# Substitutions in a minibinder against a Halomonas CB domain protein

The target is the core-binding (CB) domain-containing protein from Halomonas caseinilytica.

Target sequence: MGITVRRRAARNRWVITETSERGRHQRTFKTAEEAEEYATKRRAELNEAAFMGVMGRTQRRSFMEGLLRWVDEYDTESQAGSIRQVAAWFNDNAEGVLLGHETVDAARRMQKTLRKQGLGQSTINNRTQVVKRVLALAYREWDWLDQPLDAKLRKPTPKNERHIYLTQGDVRRLIDEAAPDEICQRSAE

Starting binder: SEEELEEAYEKFRRQADRAFVRFLRSLDKKRKKGGGSKKDRKKDLVAAARFYERQKRKFLRRFR

All structures and outcomes here are predictions from a structural model, plausible but not verified by experiment.

## A16E and L27Y

The A16E/L27Y variant is predicted to engage the target less strongly than the starting design, our current lead. Both sites are peripheral, on the binder's first helix: Ala16 has no lasting contact and Leu27 only grazes target Arg84. The variant cannot be placed reliably, so the loss goes unexplained.

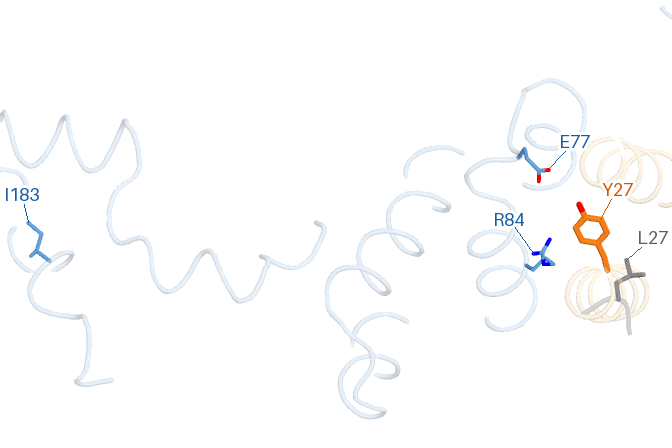
L27Y near target Glu77, Arg84 and Ile183, with the old side chain gray, the new one orange and target residues blue. Here and below, any dashes link polar atoms that lie close in one sampled model; some don't hold up in repeat predictions, and the text doesn't count them.

## Y9S and R25V

What Y9S and R25V do to predicted binding is weaken it severely. On the first helix, Tyr9 lies against target Phe51, Met52 and Met55 and hydrogen-bonds to Glu65, while Arg25 forms a salt bridge with target Asp92. No dependable pose emerges, but serine is too small to cover that hydrophobic patch and valine has no charge, so either could be costly.

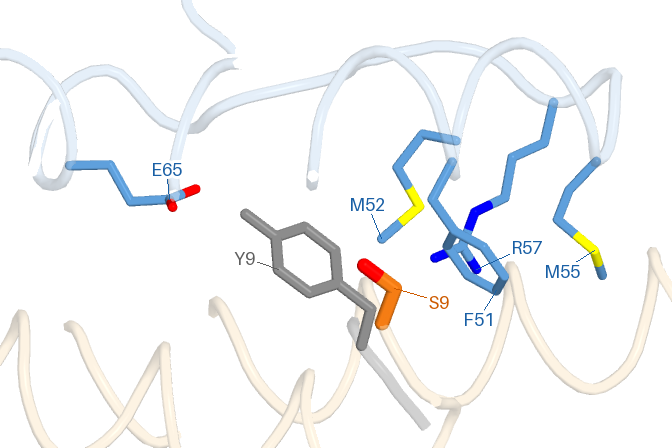
Y9S beside target Phe51, Met52, Met55 and Glu65.

## E2T and L45F

With E2T and L45F, what follows for modelled binding is impairment. Binder Glu2 rests on target Met55, and Leu45, on the second helix, sits among target Val71, Ala80 and Ile83. A rigid ring may crowd that spot, though the pose is uncertain and the substitutions cannot be separated.

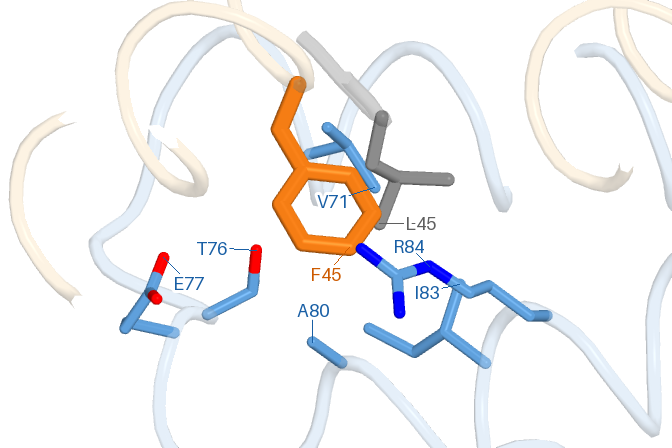
L45F among target Val71, Ala80 and Ile83.

## Y9F and R13Y

The Y9F/R13Y variant is expected to hold the target less firmly than the current lead. Phenylalanine lacks the hydroxyl for Tyr9's hydrogen bond to target Glu65. Tyrosine cannot reproduce the salt bridge that Arg13, lying against target Ser62, makes to the same glutamate. These losses may matter, but there is no trustworthy pose to check.

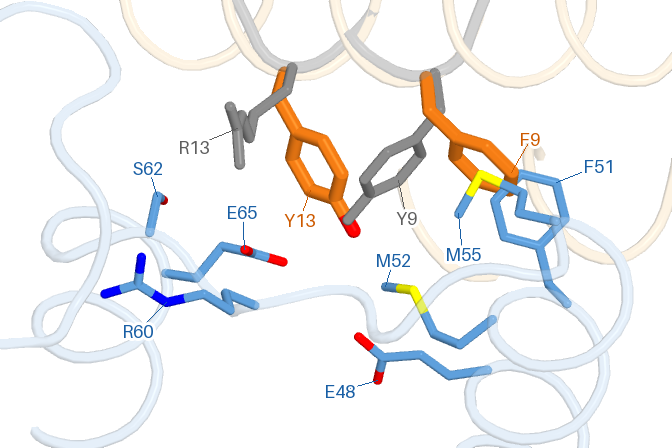
R13Y and Y9F laid onto the earlier pose, near target Phe51, Ser62 and Glu65.

## R22L, K38H and R41F

Together, R22L, K38H and R41F sharply weaken computed binding. Binder Arg22 has no stable partner, Lys38 touches target Glu77, and Arg41 lies against target Arg84 despite their like charges. Any relief of that repulsion brings no net benefit, and with the placement unresolved the cause stays open.

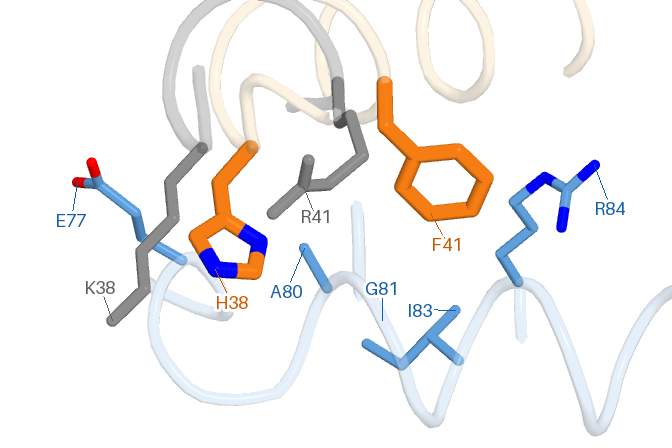
R41F and K38H near target Glu77, Ala80 and Arg84.

## E6Q and L60V

The binder takes E6Q and L60V, and the predicted result is enhanced binding. Gln6 still touches target Met55, and Val60, late in the second helix, keeps leucine's contacts with target Glu48 and Phe51. Binder Leu5 now reaches Phe51 too, so perhaps the helices settle better around that ring, though neither substitution can be credited alone. This becomes the current lead.

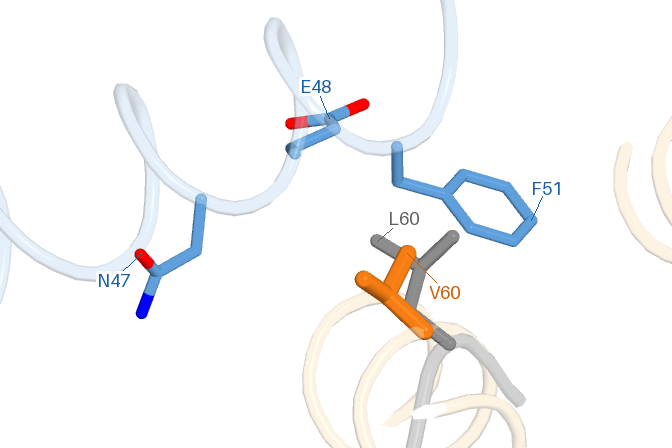
L60V beside target Asn47, Glu48 and Phe51.

## E2V, Y9M and R64Q

The E2V/Y9M/R64Q variant engages the target less strongly than the current lead in the model. Val2 loses target Met55. Met9 touches Met55 but gives up tyrosine's packing on Phe51 and Met52 and its hydrogen bond to Glu65. Terminal Gln64 sits closer against target Asn47, and other contacts come and go, but the gains apparently fall short of the losses.

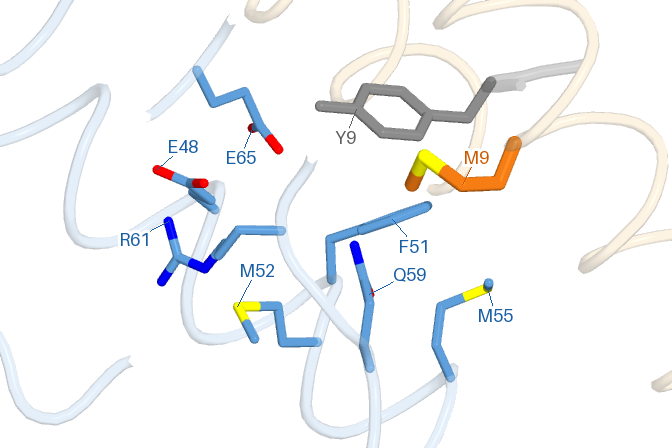
Y9M near target Phe51, Met52, Met55 and Glu65.

## R13Y

What R13Y alone does to expected binding is weaken it greatly. In the current lead, Arg13 leans on target Glu65; with tyrosine, the binder finds no convincing pose. I suspect a broad, stiff ring suits this site poorly.

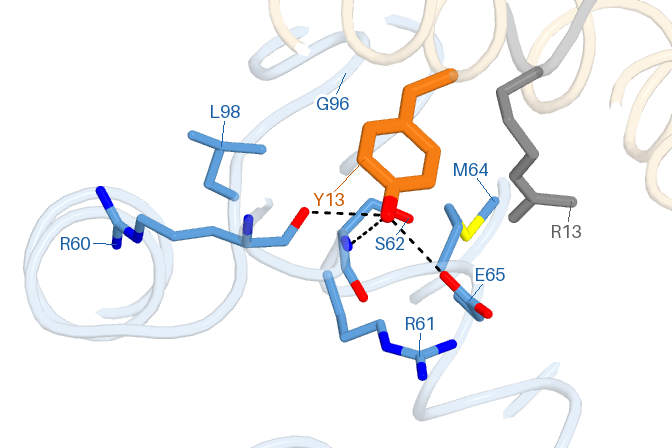
R13Y near target Ser62, Glu65, Gly96 and Leu98.

## E2A and K42Y

From E2A and K42Y follows a large enhancement of predicted binding. Ala2 keeps the contact with target Met55. On the second helix, Lys42 had salt bridges to target Asp75 and Glu77; Tyr42 instead lies across Thr76, Glu77 and Ala80 and hydrogen-bonds to the Thr76 backbone. A seated ring may be worth more than exposed ion pairs, although Ala2 could contribute. Both substitutions enter the current lead.

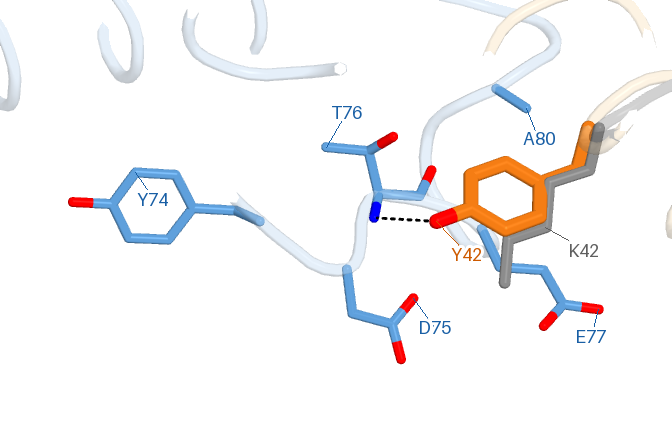
K42Y near target Asp75, Thr76, Glu77 and Ala80, with the old binder laid onto the new pose.

## Y9R, R41Y and L45V

The Y9R/R41Y/L45V variant is predicted to bind far less strongly than the current lead. Arginine brings charge to Tyr9's hydrophobic patch, and valine shortens Leu45's reach toward target Val71, Ala80 and Ile83. Tyrosine replaces Arg41, which has a backbone-mediated hydrogen bond with target Arg84. Any of these could hurt, and the pose is too uncertain to say which.

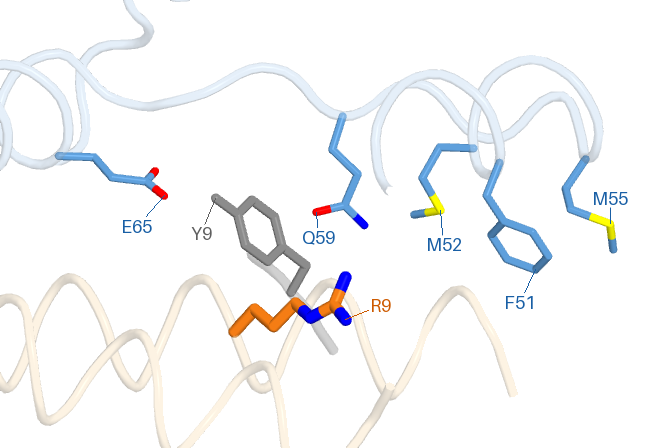
Y9R beside target Phe51, Met55 and Glu65.

## L5A and F63I

The effect of L5A and F63I is to weaken modelled binding. Both binder positions still touch target Phe51, but Ala5 loses leucine's contact with Met55. Smaller side chains probably bury less of this hydrophobic surface.

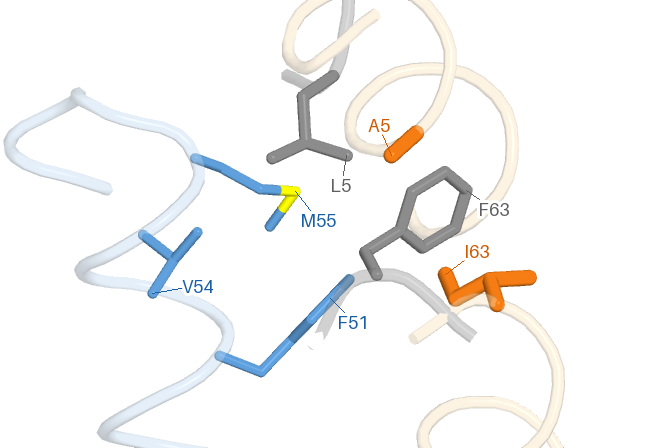
L5A and F63I around target Phe51, Val54 and Met55.

## D17S, V21M and R57E

With D17S, V21M and R57E, computed binding is enhanced. On the first helix, Ser17 only brushes target Met64, where aspartate packed, and Met21 keeps valine's partners, target Ala87, Ala88 and Asn91. Glu57 still touches target Ala44. Elsewhere, binder Arg13 gains bonds to target Glu65 and the Arg60 backbone, and Ala49 reaches target Leu68. Removing a charge beside Met64 or filling more space with methionine might help, but neither is isolated. The current lead takes all three.

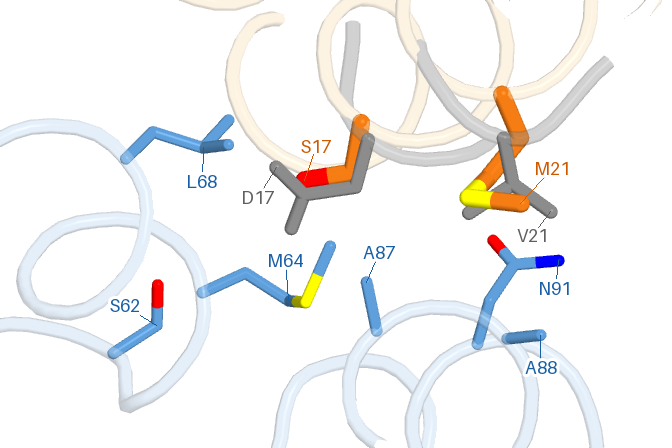
V21M and D17S near target Met64, Ala87, Ala88 and Asn91.

## R13Y, K39I and V60Y

The R13Y/K39I/V60Y variant is expected to engage the target less strongly than the current lead. Tyr13 trades arginine's bonds to target Arg60 and Glu65 for contacts with Gly96 and Leu98. Ile39, like lysine, scarcely meets target Glu77, and Tyr60 adds a contact with target Glu48. The binder shifts, Tyr9 loses target Met52 and Met55, and Tyr42 loses its hydrogen bond. The new rings may win local contacts at the expense of the overall fit.

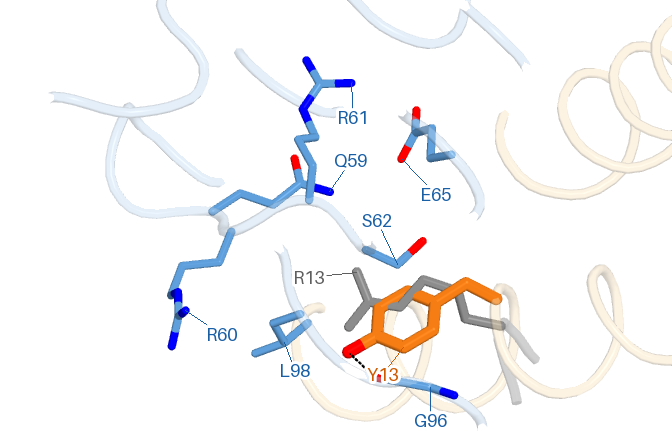
R13Y among target Arg60, Ser62, Glu65, Gly96 and Leu98.

## R13D

What R13D does to predicted binding is strengthen it. Asp13 gives up arginine's bonds to target Glu65 and the Arg60 backbone and hydrogen-bonds to Ser62. The pose shifts: binder Gln6 now bonds to that Arg60 backbone, and Tyr9 leaves target Met52 and gains Arg61. Given the tyrosine results, a short polar side chain seems to let the first helix sit better against this loop, and its negative charge may suit the nearby arginines. This is now the current lead.

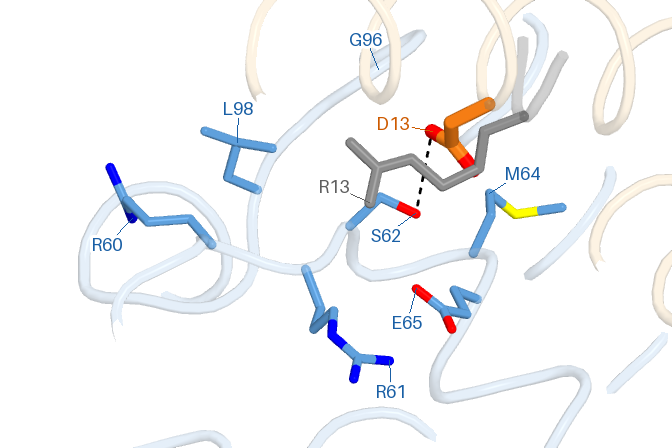
R13D near target Arg60, Arg61, Ser62 and Glu65.

## E10F, F20Y and V46I

After E10F, F20Y and V46I, modelled binding is impaired. Phe10 touches target Leu98 as glutamate did, and Ile46 remains marginal at target Val71. Tyr20 keeps target Met64 and Leu68 but loses Ala87, perhaps because a hydroxyl is unwelcome there. Binder Gln6 and Tyr9 also lose target Arg60 and Arg61, as Ala2 and Gln6 take up contacts with Met55.

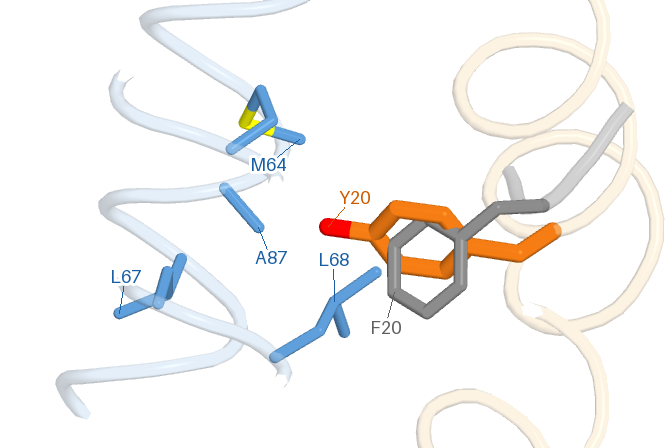
F20Y among target Met64, Leu68 and Ala87.

## V46Q and R50N

The V46Q/R50N variant is predicted to bind about as strongly as the current lead. Gln46, like valine, only skims target Val71, and Asn50 drops arginine's contact with target Thr40. Both second-helix positions seem to contribute little here, and the current lead stays.

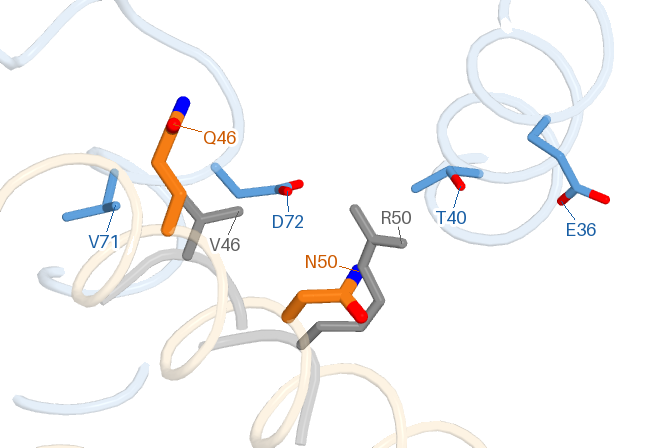
R50N and V46Q near target Thr40, Val71 and Asp72.

## What the target wants from a binder

The best design is the R13D variant, which carries E2A, E6Q, R13D, D17S, V21M, K42Y, R57E and L60V. It has a confidently modelled interface and is predicted to bind far better than the starting design.

Final binder: SAEELQEAYEKFDRQASRAFMRFLRSLDKKRKKGGGSKKDRYKDLVAAARFYERQKEKFVRRFR

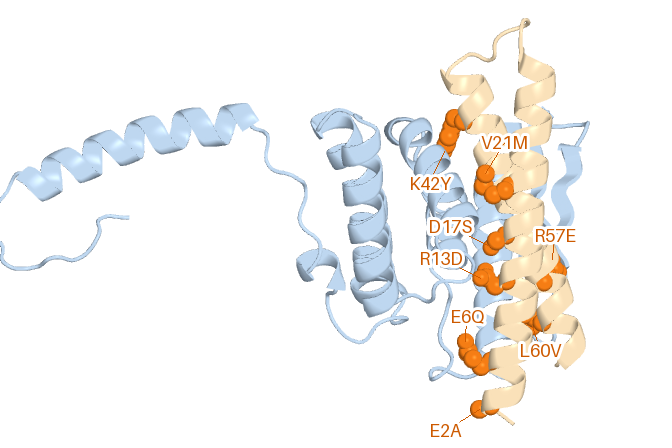
The final complex, with the target pale blue, the binder pale orange and side chains that differ from the start as orange spheres.

The predictions favor hydrophobic cover along both helices. Binder Leu5, Tyr9, Phe59 and Val60 cover target Phe51 and Met55, with Tyr9 also bonding to Glu65. Phe20 and Met21 lie over the target surface formed by Met64, Leu68, Ala87 and Ala88, while Leu45 fits among target Val71, Ala80 and Ile83. They also favor tyrosine at binder position 42, against target Thr76 and Glu77, and a short hydrogen-bonding aspartate at 13, against target Ser62. Salt bridges persist from binder Arg18, Arg25, Asp28 and Lys56 to target Glu95, Asp92, Arg84 and Glu48/Glu65, respectively, though none is tested alone.

The clearest thing to avoid is tyrosine at binder position 13. Replacing Tyr9 or Leu45, trimming Leu5 and Phe63, adding a hydroxyl to Phe20 and putting a ring at 41 all accompany weaker predicted binding, but only in combinations, so these are softer warnings. Positions 46 and 50 appear to tolerate neutral polar side chains.